# Side-chain changes in a minibinder for a MarR-type protein

The target is an HTH marR-type domain-containing protein from Pseudomonadota.

Target sequence: MTTEETPLAPALKRTDRSLPIALLRARETLMIPVREMLLQSRITEQKYRVLRVVEESGPIEQTRIAQKACLHQPSLTRIMHALDRDGFLVRTTNEHDKRQTIAVITDAGRQLILEHTALSEDLFLRLENQFGTEKMDTLLDLLDELQQVQL

Starting binder, the first reference: MTDAEAHEGVRAVMMQVLAAMRSGKKSAFEAAQRELRRQLASGLYKRYQRHRLEDILRIVEGGLRDMQ

Predicted complex (target, then binder):
């Protein structure tokens, strides 16, 4: 069942102008084909996000990964264990604070990121052709600015 | 350069990088690094596509550091 809209005025679709709902809808639009593409790979979307964060950051403490990957800590714990077990990252205890776990990407993890990127390239071409690279750049800048807002 | 040509350029370099990673040869990684740097220096890629190439270069350079 969809809750697409309740008419209040003929020209308004209220949920289209709700920023949180609009962001959820835009994300789901993009993620459906991404998830289908990931059926051809050995990792889930959440595992991919974690690997991307660890690769971009370099050695990084586990709680910082959860924030950057937009995951709750229990989900991250399971994902980190799986990625470590499968050889895509390694975990060590921080020698200056033994409660901290530091994650570092491996060569296998780098290869998995690039294999995913190669699988997604056709999707990115279609997105660029339909949406436009200039609009893509503008949108990404605005999303970054939105994250800087302090409410 | 058209958006289609830019896409094909990125795709071609990505296939070279994947081949290098599958080979495990340092010289193949170094060749991929050189091609990525050449493509970035060309000035032909728009900001979004340039950032994609920069991401790939970072990954290749990480692999090279681990081979030392």
């Amino acid at each position: 069942m969809t809750t697409e809209e309740t008419p209040l005025a003929p020209a308004l679709k209220r949920t289209d102008r709700s920023l949180p709902i609009a962001l959820l809808r835009a994300r789901e639009t993009l993620m459906i084909p991404v998830r289908e593409m990931l059926l051809q790979s050995r990792i889930t979307e959440q595992k991919y996000r974690v690997l991307r964060v660890v690769e971009e950051s370099g050695p990084i403490e586990q709680t910082r990964i959860a924030q950057k990957a937009c995951l709750h800590q229990p989900s991250l714990t399971r994902i980190m264990h799986a990625l470590d077990r499968d050889g895509f990252l390694v975990r060590t205890t921080n020698e200056h604070d033994k409660r901290q776990t530091i994650a570092v990407i491996t060569d296998a993890g780098r290869q998995l990121i690039l294999e995913h990127t190669a699988l997604s390239e056709d999707l990115f071409l279609r997105l660029e052709n339909q949406f436009g690279t200039e609009k893509m750049d503008t949108l990404l800048d605005l999303l970054d600015e939105l994250q800087q807002v302090q409410l | 350069m058209t958006d289609a040509e830019a896409h094909e350029g990125v795709r071609a370099v990505m296939m070279q990088v994947l081949a290098a990673m599958r080979s495990g040869k340092k010289s193949a990684f170094e060749a991929a690094q050189r091609e990525l740097r050449r493509q970035l220096a060309s000035g032909l890629y728009k900001r979004y596509q340039r950032h994609r190439l920069e991401d790939i270069l970072r990954i290749v350079e990480g692999g090279l550091r681990d081979m030392q």

All structures and binding outcomes here come from prediction, and none is measured.

## 1. Binder R47->N

R47, in the binder's third helix, rests against target D137 and forms a salt bridge with target D141. Changing it to asparagine is predicted to be harmless, and with no clear gain the reference stays as it is.

N47 still touches D137, but a short, neutral side chain cannot form the salt bridge. That charge pair appears dispensable, at least when a polar residue takes its place.

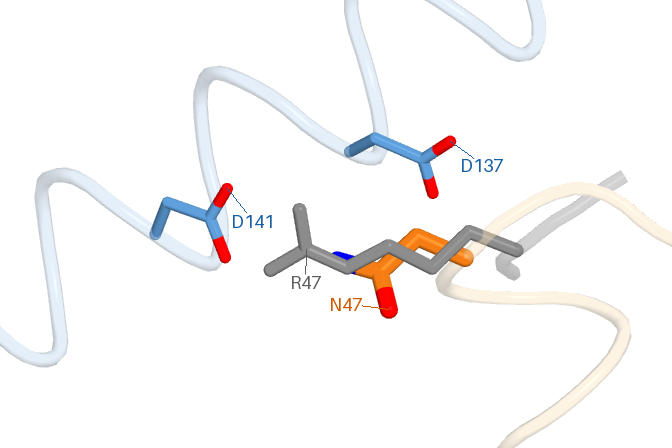
R47->N beside target D137 and D141, with the old side chain in gray, the new one in orange and target residues in blue. These views use one predicted model apiece and draw its polar contacts as dashes; a bond that most other predictions lack is treated as absent in the text.

## 2. Binder R52->A

Both chains have an arginine at position 52. The binder's, in helix 3, lies against target F124, and this design trims it to alanine. Predicted binding is essentially unchanged, and the mutation is not adopted.

A52 touches target E121 instead, and the binder shifts on the target. Among other changes, binder M14 trades target T117 for L114, and binder D3 replaces H7 against target L125. The rearrangement may compensate for the missing side chain.

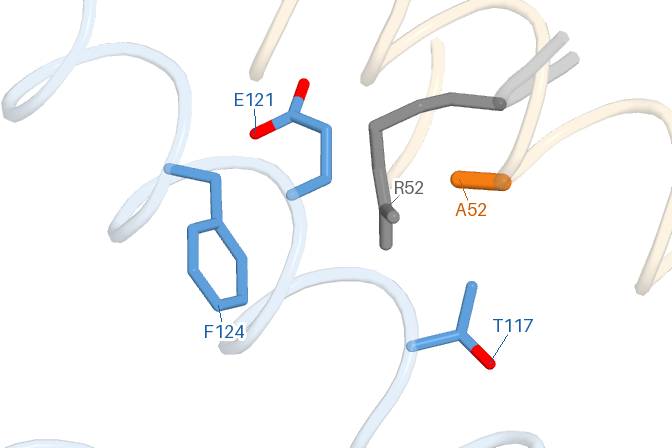
R52->A in the binder, with target T117, E121 and F124.

## 3. Binder M21->H

Histidine replaces a helix 1 methionine that contacts target R110, Q111 and L114. The swap is predicted to be harmless but no real help, so the reference keeps M21.

Of those partners, H21 retains only Q111, now with a hydrogen bond. Binder H7 also gains a hydrogen bond to target E128. The new polar contacts may roughly offset the lost packing.

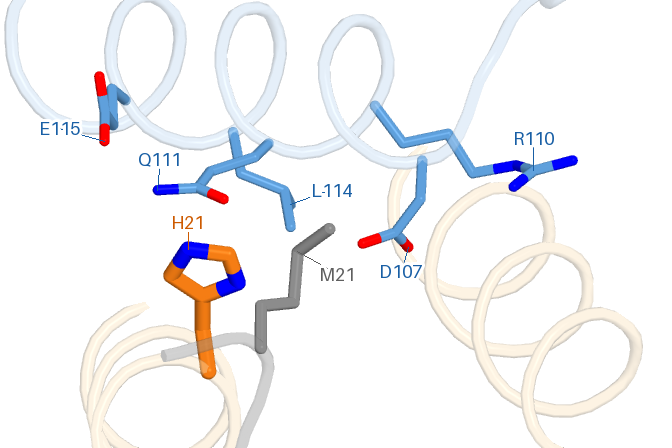
M21->H among target residues including R110, Q111 and L114.

## 4. Binder R58->D

R58 in helix 3 makes a salt bridge with target E55 and leans on target E56. Aspartate reverses its charge, and this is predicted to diminish binding sharply. R58 stays.

The complex cannot be modelled with confidence, so the new contacts are unknown. The likely problem is electrostatic: beside two glutamates, an attraction turns into a repulsion.

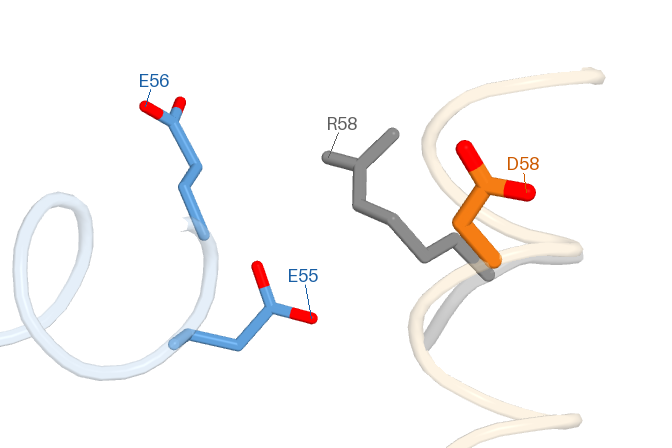
R58->D next to target E55 and E56.

## 5. Binder R47->L

This design puts leucine in place of the arginine that meets target D137 and D141. The mutation is predicted to be harmful and is set aside.

No reliable placement of the binder emerges. Asparagine also gives up the charge and is tolerated, so the lost salt bridge is not a sufficient explanation. More plausibly, a hydrophobic side chain is a poor neighbor for carboxylates, which favor water or polar partners.

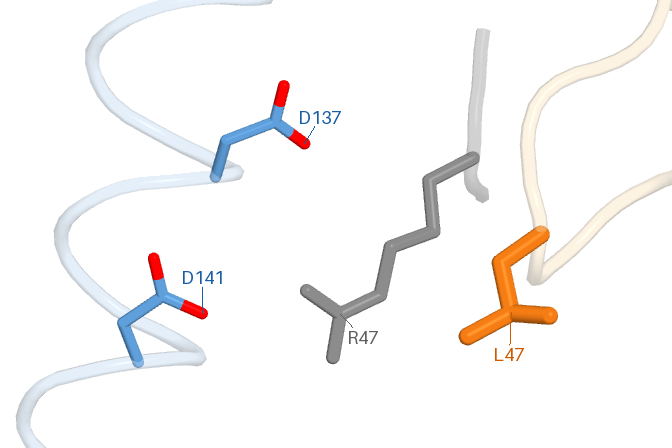
R47->L with target D137 and D141.

## 6. Binder I59->A

I59, in helix 3, fits against target E55, R110 and L114. Cutting it back to alanine is predicted to be very harmful, and the reference is unchanged.

How this design would dock is uncertain. Isoleucine can pack against both a leucine and the carbon stems of charged side chains, and alanine's single methyl group probably leaves that space unfilled.

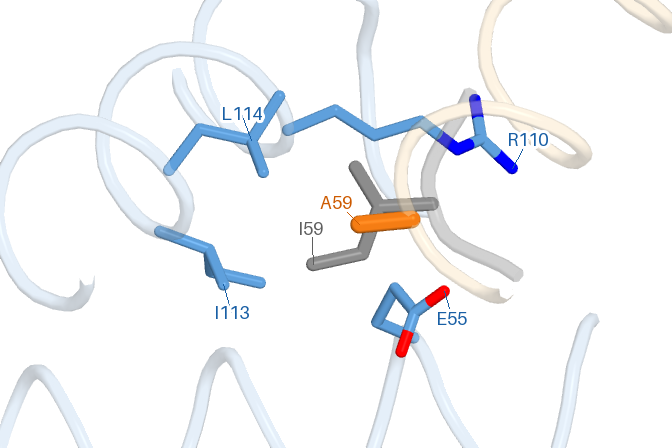
I59->A facing target E55, R110, I113 and L114.

## 7. Binder H7->L

In helix 1, H7 hydrogen-bonds to target E121 and lies against both it and target L125. Leucine here is predicted to diminish binding, so histidine remains.

L7 touches target L125 and E128 but no longer engages E121. Its side chain cannot make a hydrogen bond, and packing alone apparently does not replace the one that is lost.

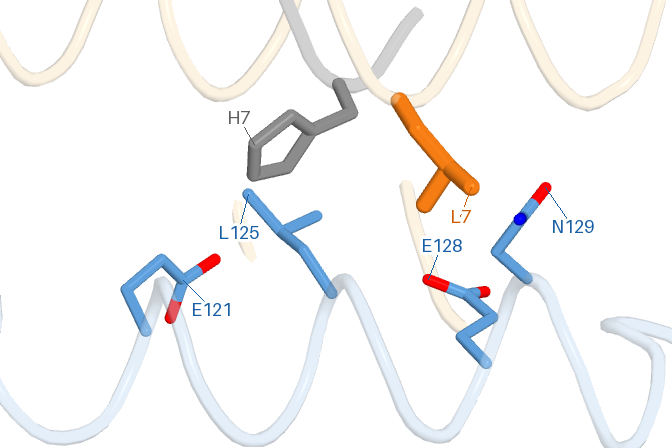
H7->L near target E121, L125, E128 and N129.

## 8. Binder H7->F

Phenylalanine now replaces the same histidine, keeping a flat ring at the position that meets target E121 and L125. This mutation is predicted to be harmful and is not kept.

The model is too uncertain to assign contacts. Phenylalanine lacks histidine's ring nitrogens, which suggests that the position needs polar atoms and that a ring alone is insufficient.

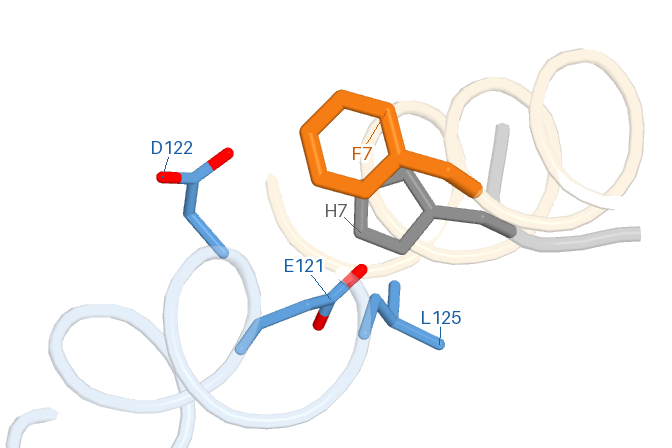
H7->F alongside target E121, D122 and L125.

## 9. Binder I59->R

The isoleucine that contacts target E55, R110 and L114 becomes a long, positively charged arginine. Binding is predicted to diminish greatly, and I59 is retained.

There is no trustworthy bound structure to inspect. Although arginine could in principle pair with E55, it would also bring its charge near R110 and the nonpolar L114. The site seems to prefer compact hydrophobic bulk.

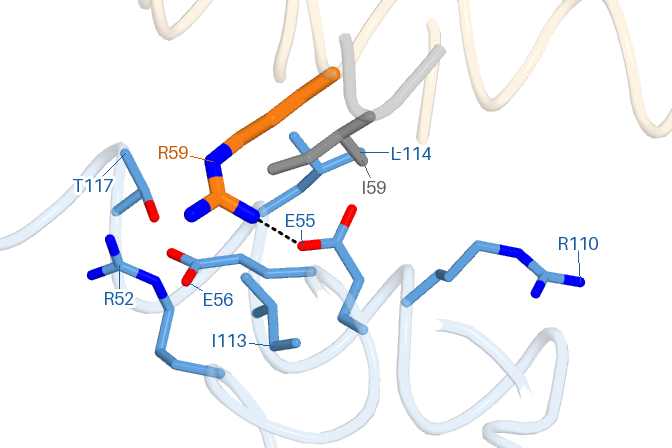
I59->R amid target residues including E55, R110, I113 and L114.

## 10. Binder L18->V

L18 reaches from helix 1 to target L114 and E115. The shorter valine is predicted to be harmful, leaving the reference as before.

V18 touches target A118 in place of those two residues, and binder M21 loses its contact with target R110. Binder H7 moves toward target E128 and N129. Valine probably lacks the reach to cover L114, and its branching close to the backbone is also less favorable in a helix.

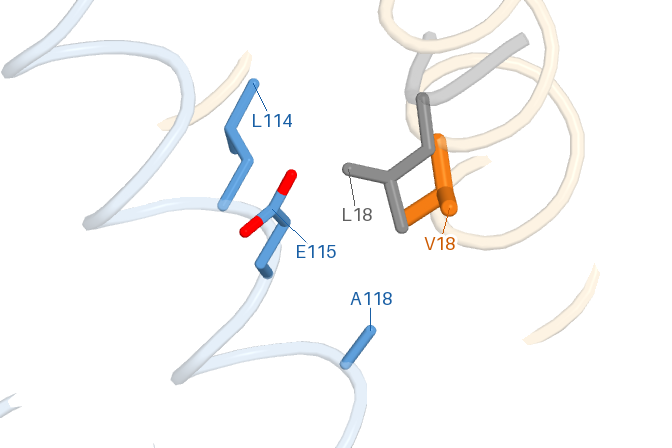
L18->V with target L114, E115 and A118.

## 11. Binder M14->L

M14, one helical turn from L18, sits against target T117, A118 and E121. Replacing it with leucine is predicted to boost binding strongly, and this design becomes the reference.

L14 keeps T117 and A118 and exchanges the contact with E121 for one with target L114. A hydrophobic side chain thus gains a hydrophobic partner, which may improve burial. Leucine also has fewer rotatable bonds than methionine, so it probably gives up less freedom on binding.

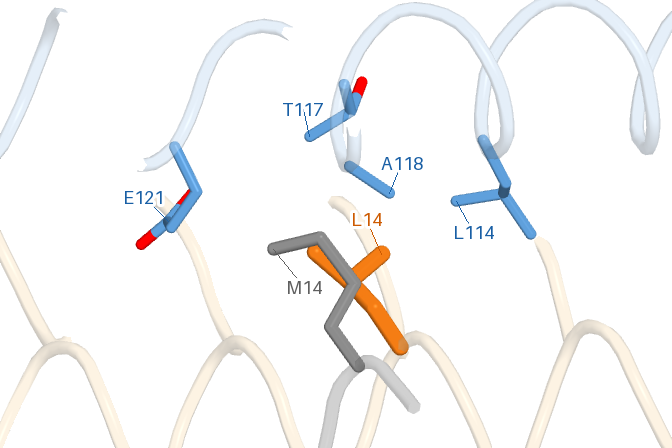
M14->L against target L114, T117, A118 and E121.

## 12. Binder K46->S

K46 lies in the loop before helix 3 and touches target T133. Relative to the new reference, serine is predicted to diminish binding, so lysine stays.

S46 still touches T133 and adds a hydrogen bond to target E128. Elsewhere, binder H7 gains a hydrogen bond to the backbone of target L125, while binder R11 loses one to the backbone of target A118. These contacts do not clearly explain the result, though removing a positive charge near an acidic surface may contribute.

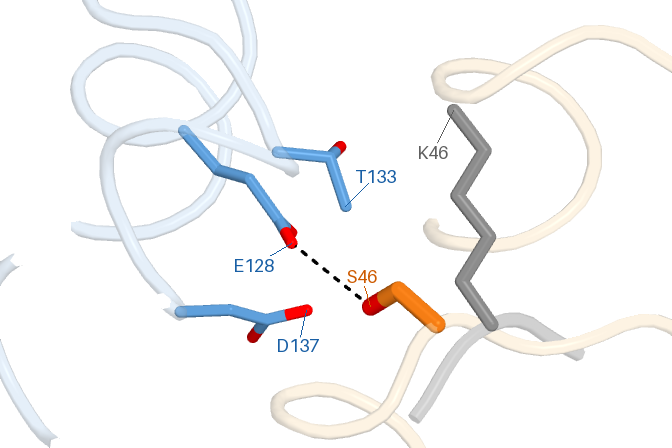
K46->S near target E128, T133 and D137.

## 13. Binder H7->R

This design offers arginine, a longer hydrogen-bond donor, in place of the histidine that bonds to target E121 and touches L125. It is predicted to be harmful and is not carried forward.

R7 lies along target L125, E128 and N129 and hydrogen-bonds to N129, leaving E121 behind. Binder Q49 gains a bond to E128, and binder R11 loses its bond to the target backbone. Taken with leucine and phenylalanine, this suggests that histidine has both the length and the polarity to engage E121.

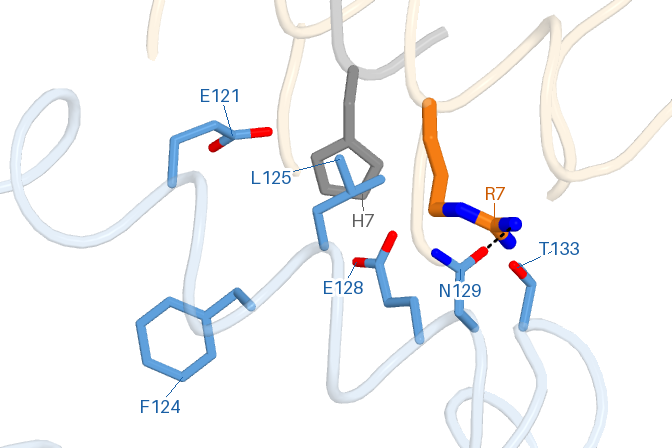
H7->R with target residues including E121, L125, E128 and N129.

## 14. Binder Q49->Y

In the current reference, Q49 of helix 3 only grazes target E128 and T133. Tyrosine at this position is predicted to be very helpful, and it joins L14 in a new reference.

Y49 packs against both residues and hydrogen-bonds to E128. Two binder neighbors gain hydrogen bonds as well, K46 to T133 and Y48 to E128. Some contacts disappear, including binder Y48 with target L140 and binder I56 with target L114. The ring probably fills underused space while its hydroxyl suits the polar surroundings, outweighing those losses.

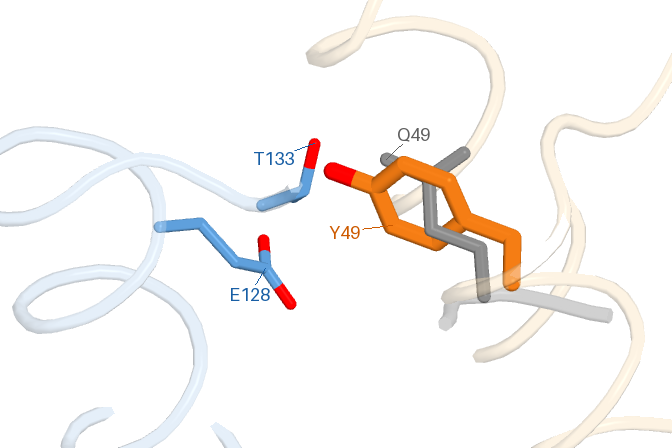
Q49->Y beside target E128 and T133.

## 15. Binder I59->N

Asparagine, polar and somewhat smaller, replaces the isoleucine lodged against target E55, R110 and L114. The mutation is predicted to diminish binding severely and is dropped.

The prediction does not settle on a dependable arrangement. Small, charged and neutral polar replacements all fare badly here, consistent with a need for both nonpolar character and adequate volume.

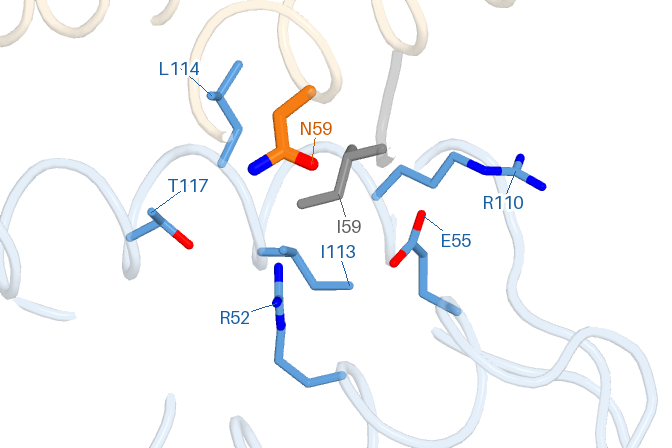
I59->N surrounded by target residues including E55, R110 and L114.

## 16. Binder V17->A

V17 in helix 1 makes only marginal contact with target L114. Shrinking it to alanine is predicted to boost binding, and the reference takes up this mutation too.

A17 likewise just brushes L114, so the direct contact does not account for the gain. Elsewhere, binder M15 meets target A118, and binder R22 and R47 form salt bridges with target E115 and D137, respectively. Alanine favors helices more than valine does, and its smaller size may let helix 1 settle better against the target.

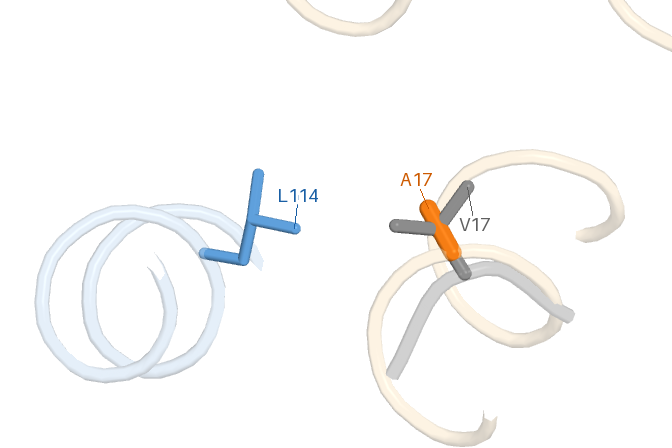
V17->A opposite target L114.

## 17. Binder R52->D

In this reference, binder R52 forms salt bridges with target E121 and E128 and rests on target F124. Aspartate is predicted to be highly harmful, so the arginine is kept.

The binder's position cannot be assigned reliably. Alanine is tolerated here in the starting design, so the likeliest cause is a negative charge placed near two glutamates. Losing the salt bridges present in this later reference may add to the cost.

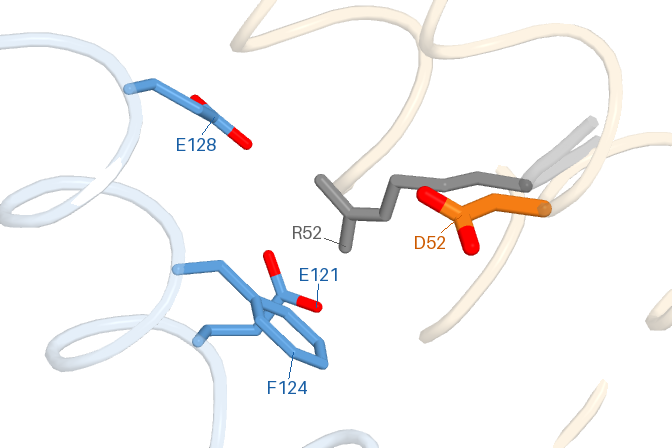
Binder R52->D laid onto the reference's pose, with target E121, F124 and E128.

## The best design and what the target favors

The best design carries M14->L, V17->A and Q49->Y, and is predicted to bind far better than the starting binder, with a confidently modelled interface.

Final sequence: MTDAEAHEGVRAVLMQALAAMRSGKKSAFEAAQRELRRQLASGLYKRYYRHRLEDILRIVEGGLRDMQ

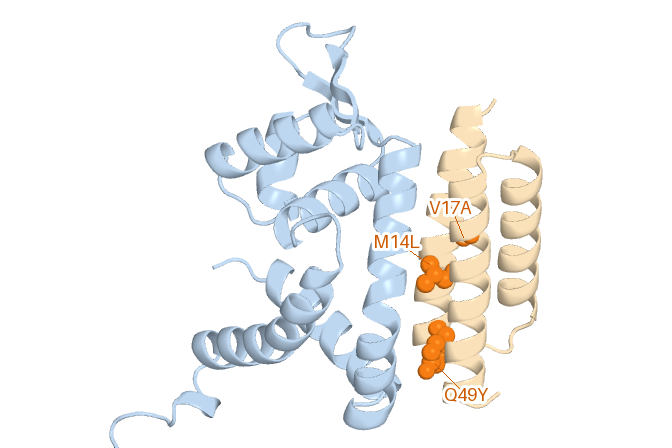
The whole final complex, with the target in pale blue, the binder in pale orange and the side chains that differ from the start as orange spheres.

The predictions favor hydrophobic packing around target L114, supplied by leucines at binder positions 14 and 18 and isoleucine at 59. Beside these, position 17 does better with alanine than valine, while position 21 accepts methionine or histidine.

The surrounding target surface is largely acidic, and the models favor hydrogen-bond donors and positive charges facing it. Binder H7 engages target E121, binder Y48 and Y49 meet target E128 and T133, and binder R58 pairs with target E55. Lysine is preferred to serine at binder position 46. Not every arginine appears essential, since the starting binder tolerates asparagine at 47 or alanine at 52.

The largest predicted penalties come from aspartate at binder position 52 or 58 and from a small, polar or charged residue at 59. The predictions also argue against shortening binder L18 to valine, putting leucine at 47, or exchanging H7 for a side chain that is nonpolar or reaches past target E121.